# Designing a minibinder against a Streptomyces LuxR-type protein

The target is a Streptomyces protein containing a LuxR-type helix-turn-helix domain. Its binding site is mostly helical, with hydrophobic side chains set among polar and charged ones.

Target sequence: MAHPSPEPGAHDGDGAQRGEVLVLLLRVIDGLAALERAHEQVVHELRRLHPAIERDGEAVGEQVGGGFTDWCRASGLTERESLTLAALLTGATNRKIGRDLGVTERTVKNTLRSVYVKLGVSGRSEAISRTMAHMVGRRIVP

Starting minibinder, 80 residues long: MSLEEMVRKLREKGAEFVMQDKNGRLRFVSLEELLRAAEEEGAIRLVIIFFADGSIAQIDASPSNPEGYEELKRLLASAD

The two are predicted to dock like this:
């Protein structure tokens, strides 16, 4: 006879009715499903562009994370701001960053202030911590 | 970080590079762009590498550090 099967409105990889989870959880699940669909779309596009990717899971994991530049883009950083953050992560002082970018130390401070606002952090230490945590936490599969 | 460790991490694909050219300008570059720039001694001052595992390395390849330039070339040769 019929199983409890995926009916409309009953997304249930479990098979069980998750009775009370419906309204709020479905809103969350709809959001996650949209994210999953976007993820699948990215994976699908990558497979089309790079056929070897599907050969081993490492390629998919590597591309999903994207690492530093994806973090910068998702945070809304301009290229200048991204490069300034990259230099900051090497442990460089604002003075050294200024020499490396061909700008004054004051310009570096102003650029970093914009970076901090965009990352939602209050200063240098938190910017480093947040970025490093993201870089490490984006590891998808060992 | 040793050269051997960097070589191992680069095999994991997905590394990202920032290069500082001889004029002091930083920019994001592909591995291919970095390989081409490395053919000219003195063209690169610094390389920052963001590995797929989240670790970060930098290589001072400026003319004042010829050992670093040789290290960069060896690393890039292993990435080929």
């Amino acid at each position: 006879m019929a199983h409890p099967s995926p009916e409309p409105g009953a997304h249930d990889g479990d098979g069980a009715q998750r009775g009370e989870v419906l309204v709020l959880l479905l809103r969350v699940i709809d959001g996650l499903a949209a994210l999953e669909r976007a993820h699948e779309q990215v994976v699908h596009e990558l497979r089309r562009l790079h056929p070897a990717i599907e050969r081993d899971g490492e390629a998919v994991g590597e591309q999903v994370g994207g690492g530093f530049t994806d973090w910068c883009r998702a945070s809304g950083l301009t290229e200048r701001e991204s490069l300034t953050l990259a230099a900051l992560l090497t442990g460089a002082t604002n003075r050294k960053i200024g020499r490396d970018l061909g700008v004054t130390e004051r310009t570096v401070k102003n650029t970093l202030r914009s970076v901090y606002v965009k990352l939602g952090v209050s200063g240098r230490s938190e910017a480093i911590s947040r970025t490093m945590a993201h870089m490490v936490g984006r590891r998808i599969v060992p | 970080m040793s050269l051997e460790e960097m070589v191992r991490k680069l095999r994991e694909k997905g590394a990202e590079f920032v290069m500082q050219d001889k004029n002091g300008r930083l920019r994001f570059v592909s591995l291919e762009e970095l390989l081409r720039a490395a053919e000219e001694e003195g063209a690169i001052r610094l390389v920052i590498i963001f590995f797929a595992d989240g670790s970060i390395a930098q290589i001072d390849a400026s003319p004042s550090n010829p050992e670093g330039y040789e290290e960069l070339k060896r690393l890039l040769a292993s990435a080929d």

The binder meets this site with three strands and nearby loops. Each step mutates the running best, initially the starting design, and is compared with it. However believable they seem, all structures and binding effects here are computed, and none is measured.

## The first strand and surrounding contacts

Is predicted binding lower or higher after p.Lys13Tyr, p.Glu16Met and p.Phe50Met? The binder's loop residue Lys13 rests against target Glu62. Its Glu16, on the first strand, touches target Gly66 and Thr69 and hydrogen-bonds to the Phe68 and Thr69 backbone and the Thr69 side chain. Its Phe50, on the second strand, meets target Phe68, Ala86 and Met135.

Much lower, and no reliable bound arrangement emerges. Methionine offers neither a carboxylate nor an aromatic ring, but the mutations cannot be judged separately.

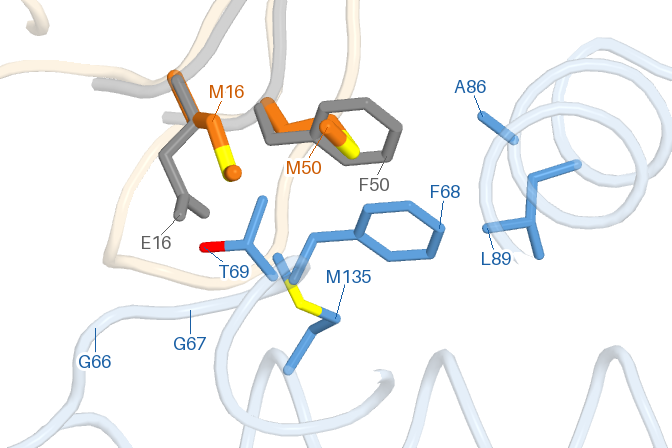
Mutations p.Glu16Met and p.Phe50Met are overlaid on the earlier pose near target Phe68, Thr69 and Met135, with old side chains gray, new ones orange and target residues blue. Each close-up shows one of several predicted models, with close polar atoms joined by dashes; the text counts only contacts that most of the models share.

What consequence do p.Gly14Lys and p.Arg27Leu have for binding? Both lie in binder loops, where Gly14 grazes target Glu62 and Arg27 grazes target Glu79 and Leu83.

Predicted binding becomes weaker, and the binder's placement is uncertain. Such faint contacts explain little, though the loop may need glycine's flexibility.

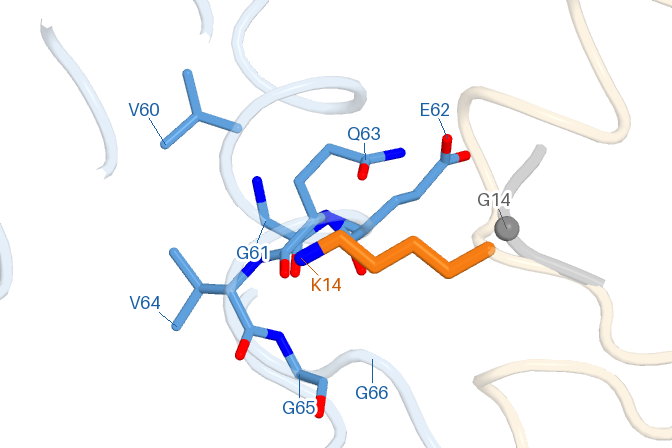
Mutation p.Gly14Lys is overlaid on the earlier pose near target Glu62 and Gln63.

After p.Lys13Arg and p.Gln20Asp, how well does the binder bind? Its Lys13 touches target Glu62, while its Gln20, on the first strand, lies against target Asp100 and hydrogen-bonds to that residue's backbone and side chain.

Probably far less well, according to the prediction, which finds no dependable pose. Arginine keeps lysine's charge, so repulsion between the new aspartate and target Asp100 is the likelier cause.

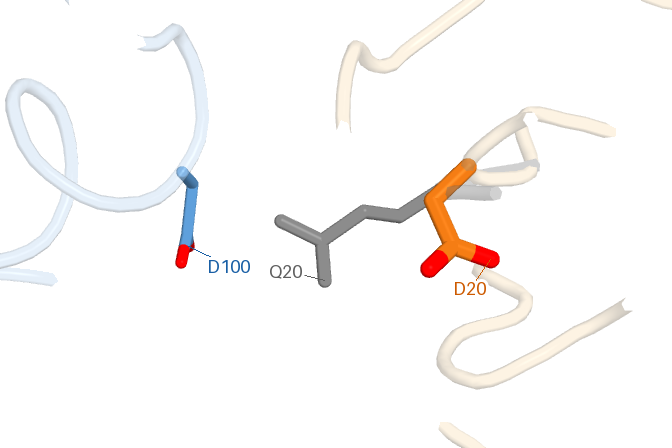
Mutation p.Gln20Asp is placed on the earlier pose beside target Asp100.

Would p.Gly14Ile, at the loop glycine that skims target Glu62, count as affinity-maturing?

No, it erodes predicted affinity and leaves the pose unresolved. Made alone, this mutation supports the idea that the loop needs a very small residue or a backbone shape that glycine adopts easily.

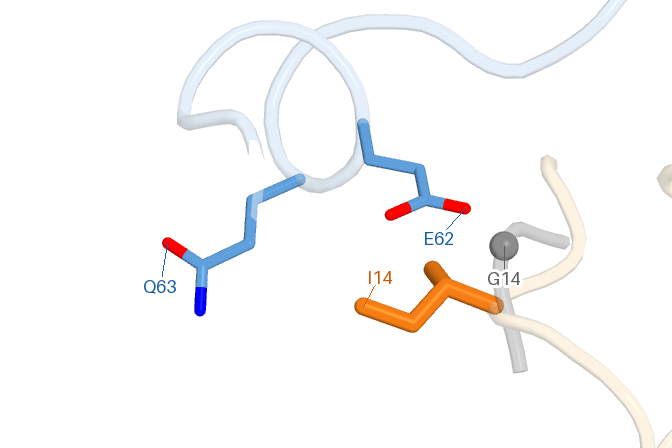
Mutation p.Gly14Ile appears beside target Glu62 and Gln63.

Does p.Leu26Met strengthen binding? This binder loop leucine sits against target Leu83 and Leu101.

No, predicted binding stays about the same, and the mutation is not kept. The methionine touches target Asp100 and Leu101, while binder Lys13 loses its contact with target Glu62. One hydrophobic side chain seems to serve about as well as the other.

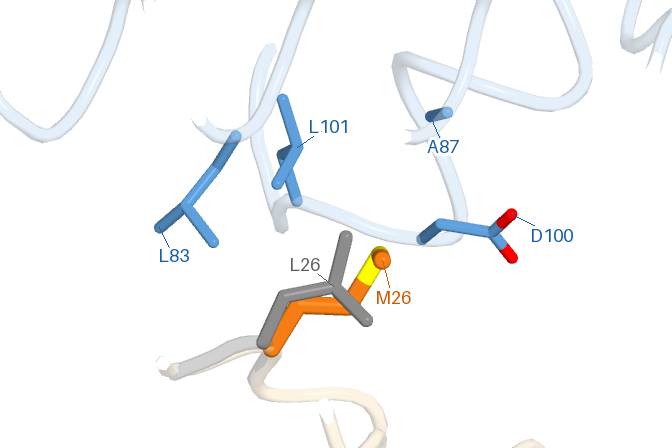
Mutation p.Leu26Met is shown among target Leu83, Asp100 and Leu101.

Does p.Glu16Lys affect binding? It replaces the glutamate that hydrogen-bonds to target Phe68 and Thr69.

It seems to: predicted binding weakens sharply, with no trustworthy pose. These target residues begin a helix, where exposed backbone NH groups generally welcome a negative hydrogen-bond acceptor. Lysine, a positive donor, probably cannot fill that role.

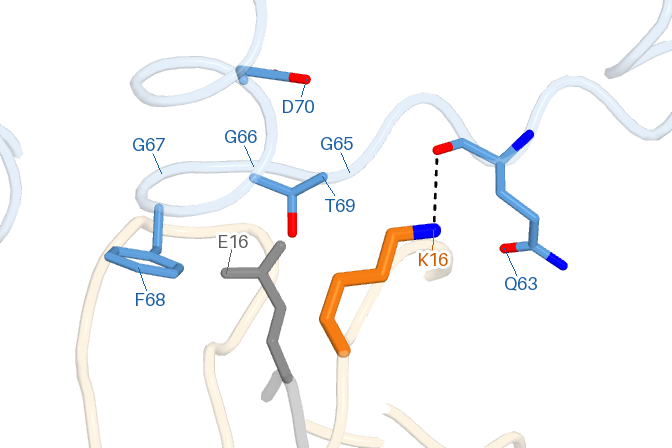
Mutation p.Glu16Lys appears near target Gly66, Phe68 and Thr69.

## The rim and the polar contacts

Is predicted binding lower or higher after p.Gly54Ala? This glycine, on the binder's third strand, only just reaches target Met135.

Lower, and the new contacts are uncertain. Even a methyl group may crowd this spot, or the backbone may need a conformation that alanine disfavors.

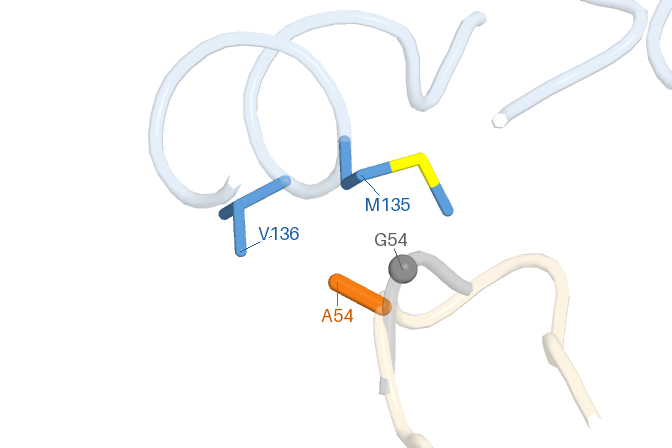
Mutation p.Gly54Ala is overlaid on the earlier pose near target Met135 and Val136.

What do p.Glu16Asp and p.Asp53Ser do to binding? Binder Glu16 hydrogen-bonds to target Phe68 and Thr69, and binder Asp53, in a loop, brushes target Arg139.

Predicted binding becomes weaker, without a settled pose. Aspartate keeps glutamate's charge but is one carbon shorter, so reach may matter at position 16. Losing the acid near target Arg139 could also contribute.

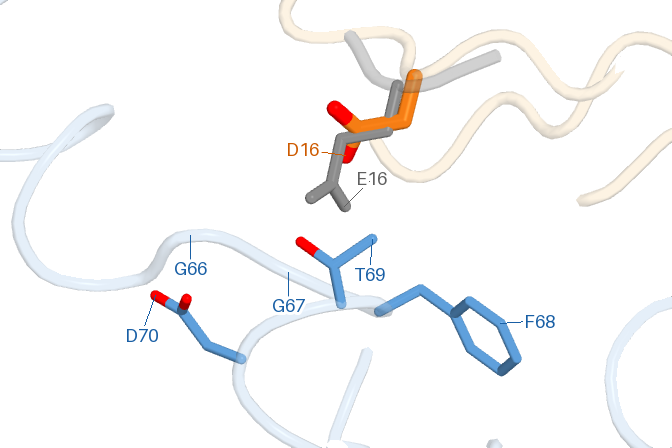
Mutation p.Glu16Asp is placed on the earlier pose beside target Phe68 and Thr69.

How well does the binder bind after p.Glu16Ile and p.Gln20Glu? Both original residues make hydrogen bonds, the first to target Phe68 and Thr69 and the second to target Asp100.

It is expected to bind far less well, and it cannot be placed reliably. Isoleucine's side chain cannot hydrogen-bond, and the new glutamate would face another acid, so both polar contacts may suffer.

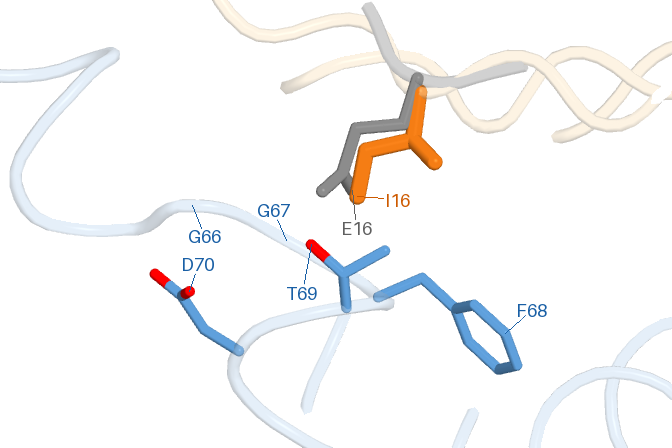
Mutation p.Glu16Ile is overlaid on the earlier pose near target Gly66, Phe68 and Thr69.

Would p.Arg25Tyr mature affinity? This binder loop arginine makes only glancing contact with target Asp100 and Leu101.

No, predicted affinity falls, and no clear pose emerges. The contacts do not explain why, although arginine may offer a longer-range attraction to target Asp100.

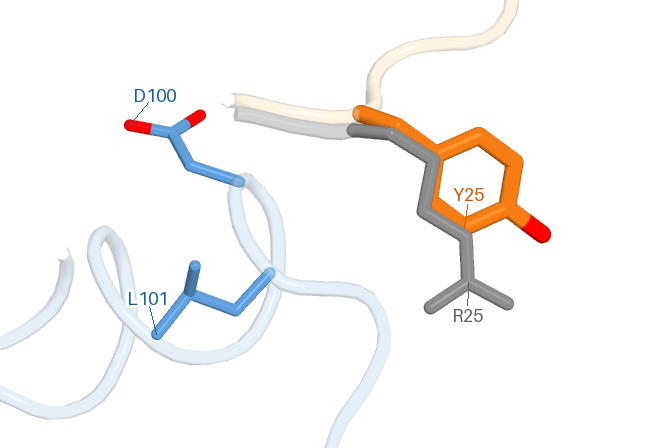
Mutation p.Arg25Tyr is shown with target Asp100 and Leu101.

## Across the face of the sheet

Do p.Gly14Ala, p.Phe50Gln and p.Gln58Arg strengthen binding? Binder Gly14 skims target Glu62, binder Phe50 meets target Phe68, Ala86 and Met135, and binder Gln58, on the third strand, rests on target Thr90.

No, predicted binding gets much weaker, with no dependable arrangement to inspect. A polar glutamine probably suits the hydrophobic patch poorly, though the other mutations may share the blame.

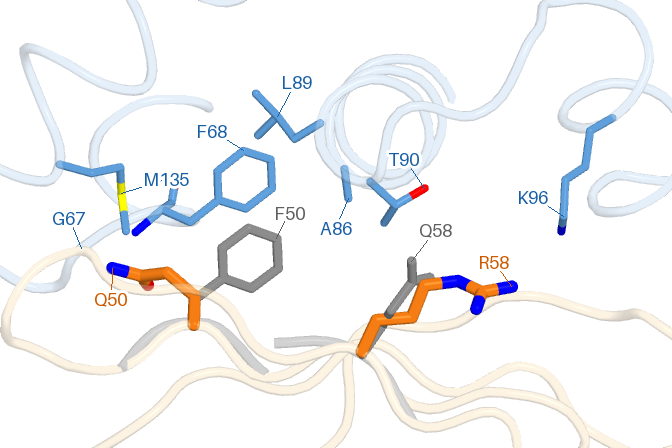
Mutations p.Phe50Gln and p.Gln58Arg are overlaid on the earlier pose near target Phe68, Ala86, Thr90 and Met135.

Does p.Glu16Leu, at the hydrogen-bonding partner of target Phe68 and Thr69, make a difference?

It appears to: predicted binding weakens greatly, and the pose is undefined. Since neutral leucine fares badly, as lysine does, the problem is probably the loss of the carboxylate and its hydrogen bonds, beyond any effect of a positive charge.

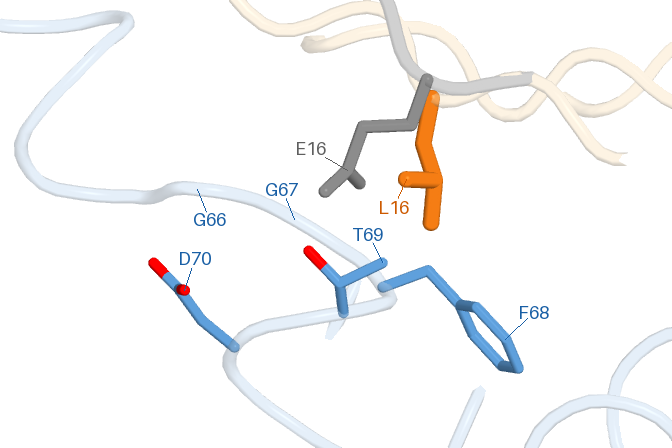
Mutation p.Glu16Leu is placed on the earlier pose beside target Phe68 and Thr69.

Is predicted binding lower or higher after p.Ile48Val and p.Gln58Met? The binder's Ile48, on the second strand, and its Gln58 both lean on target Thr90.

Much lower, with no secure placement. Valine's missing carbon may leave a gap, while methionine removes a polar group near the threonine. Either could be responsible.

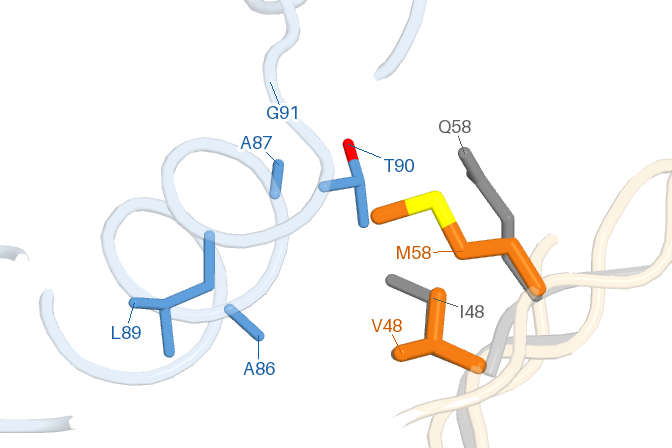
Mutations p.Ile48Val and p.Gln58Met are overlaid on the earlier pose near target Ala86, Leu89 and Thr90.

What consequence do p.Glu12Arg, p.Ile56Met and p.Gln58His have? Glu12, in the binder's first helix, grazes target Glu62. On the binder's third strand, Ile56 touches target Leu89 and Met132, and Gln58 touches target Thr90.

Predicted binding becomes much stronger, and all three mutations enter the running best. The methionine and histidine keep their predecessors' partners, while the arginine makes no lasting target contact. Binder Ile48 now also reaches target Ala86, and binder Phe50 gains target Leu89. The sheet may sit more snugly, but no single mutation can be credited.

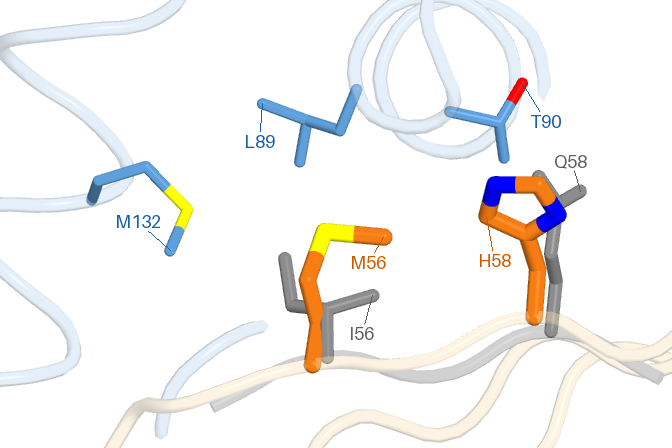
Mutations p.Ile56Met and p.Gln58His appear with target Leu89, Thr90 and Met132.

After p.Gly24His, p.Arg27Trp and p.Ile48Lys, how well does the binder bind? Its loop residue Gly24 lightly touches target Arg99, Asp100 and Leu101, its Arg27 brushes target Leu83, and its Ile48 sits on target Ala86 and Thr90.

Far less well, the prediction suggests, and the pose is unclear. Burying lysine's charge is a plausible cost, and the larger loop residues may add crowding.

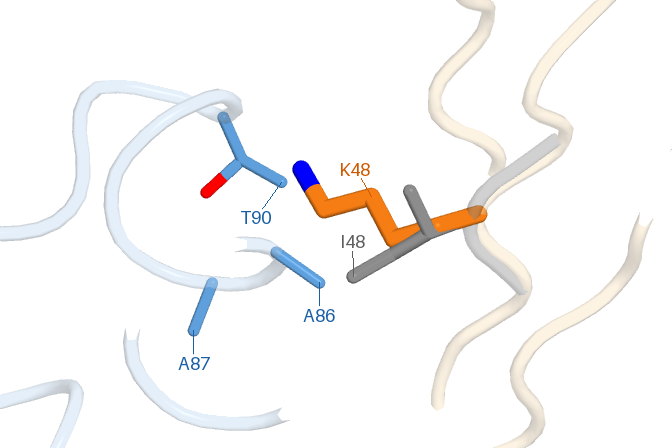
Mutation p.Ile48Lys is placed on the earlier pose near target Ala86 and Thr90.

Would p.Glu16Ser with p.Phe51Tyr be affinity-maturing? Binder Glu16 still hydrogen-bonds to target Phe68 and Thr69, whereas binder Phe51, on the second strand, has no regular target partner.

No, the pair erodes predicted affinity. The binder shifts, and its serine hydrogen-bonds to target Thr69 without the bonds to the backbone. The tyrosine finds no consistent contact, so those lost bonds are the likelier cause.

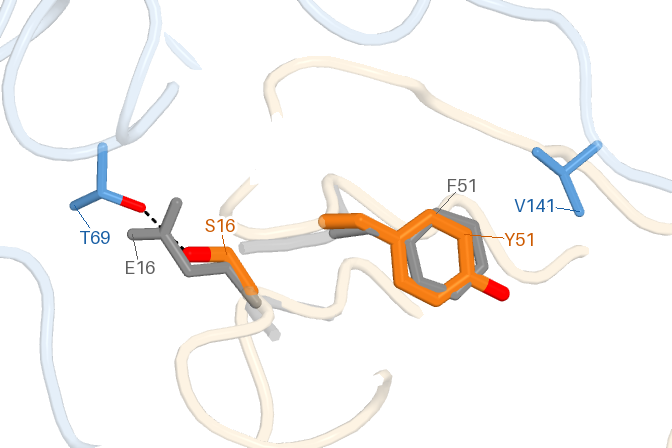
Mutations p.Glu16Ser and p.Phe51Tyr appear with target Thr69 and Val141, with the old binder overlaid on the new pose.

Do p.Ile48Leu and p.Gly54Ala strengthen binding? Binder Ile48 contacts target Ala86 and Thr90, and binder Gly54 skims target Met132, Met135 and Val136.

No, predicted binding gets much weaker, leaving no reliable pose. The alanine is already unfavorable alone in the starting design. Leucine's different branching may add to the cost, but its effect is not isolated.

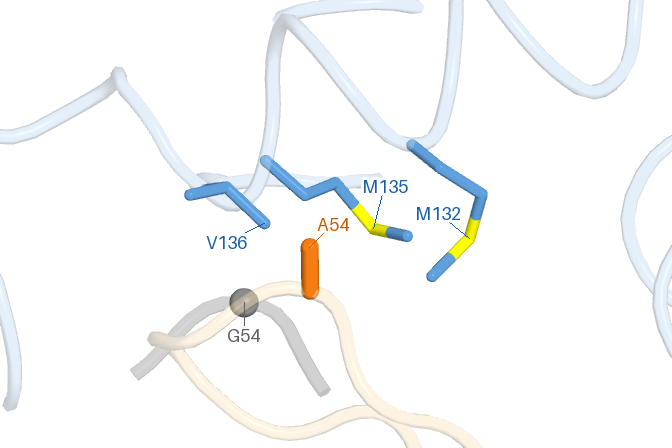
Mutation p.Gly54Ala is overlaid on the earlier pose near target Met132, Met135 and Val136.

## Beside the target's acidic residues

Does p.Gln20Asn affect binding? In the running best, this glutamine lies against target Asp100 and hydrogen-bonds to it.

It seems to: predicted binding improves, and the mutation is carried forward. The pose shifts, with asparagine keeping a hydrogen bond to target Asp100 but losing the packing. A shorter neutral amide may let the binder settle more comfortably, without the repulsion expected from aspartate or glutamate.

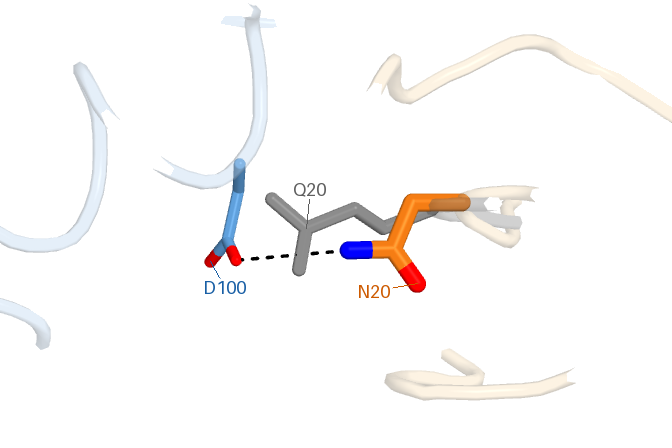
Mutation p.Gln20Asn appears beside target Asp100, with the old binder overlaid on the new pose.

Is predicted binding lower or higher after p.Lys13Gly and p.Asp80Gln? Binder Lys13 now rests against target Glu58, while Asp80, at the binder's C terminus, has no stable target contact.

Higher, and both mutations join the running best. The binder shifts again, yet neither new residue keeps hold of the target, so their contacts do not explain the gain. Extra loop flexibility is one possibility.

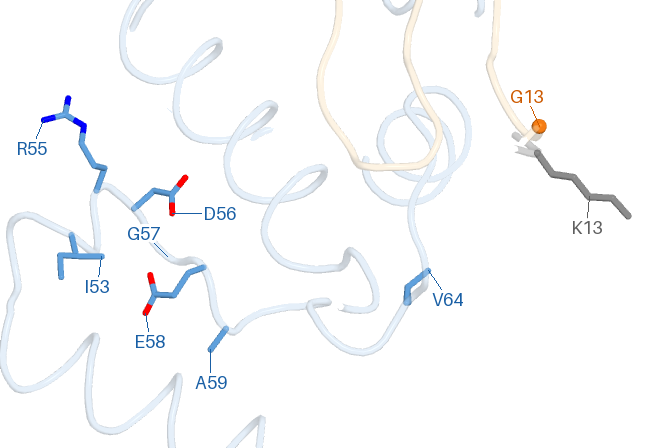
Mutation p.Lys13Gly is shown with target Asp56, Glu58 and Val64.

## The whole interface

The best design overall carries p.Glu12Arg, p.Lys13Gly, p.Gln20Asn, p.Ile56Met, p.Gln58His and p.Asp80Gln. It is predicted to bind far better than the starting design, and its interface is modelled with confidence.

Final sequence: MSLEEMVRKLRRGGAEFVMNDKNGRLRFVSLEELLRAAEEEGAIRLVIIFFADGSMAHIDASPSNPEGYEELKRLLASAQ

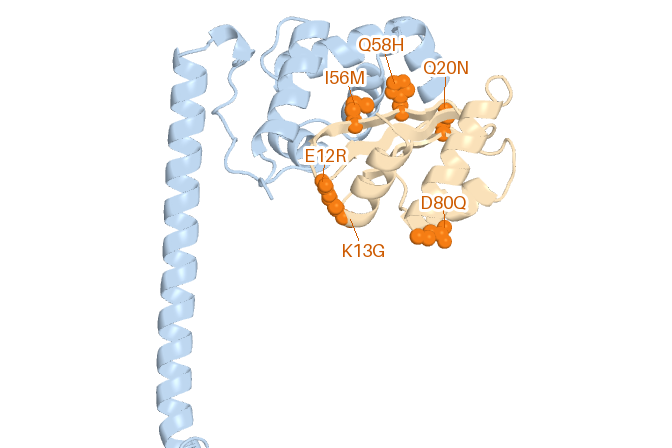
The final complex shows the target in pale blue and the binder in pale orange, with side chains that differ from the start as orange spheres.

The predictions favor a hydrophobic center flanked by specific polar contacts. In the center, binder Val18 touches target Leu83, and binder Phe28 meets target Phe68, Thr69, Ser82 and Leu83, although neither is tested by mutation. Binder Phe50 supplies an aromatic ring against target Phe68, Ala86, Leu89 and Met135, and binder Ile48 a branched side chain against target Ala86 and Thr90. The binder's Met56 and His58, favored as part of a group, cover target Leu89, Met132 and Thr90.

On one flank, the predictions favor glutamate at binder position 16, with the reach to accept hydrogen bonds from target Phe68 and Thr69. On the other, they favor a neutral amide at binder position 20, preferably asparagine, facing target Asp100. Binder Leu26, where methionine also appears tolerable, touches target Leu101 and makes a backbone hydrogen bond with target Asp100. At the rim, binder Asp53 engages target Arg139.

In the binder, the predictions argue against replacing Glu16, enlarging Gly14 or Gly54, or exchanging Arg25 for tyrosine. They also disfavor an acid at position 20 and the replacements tried for Ile48 and Phe50, though that evidence comes only from combined mutations.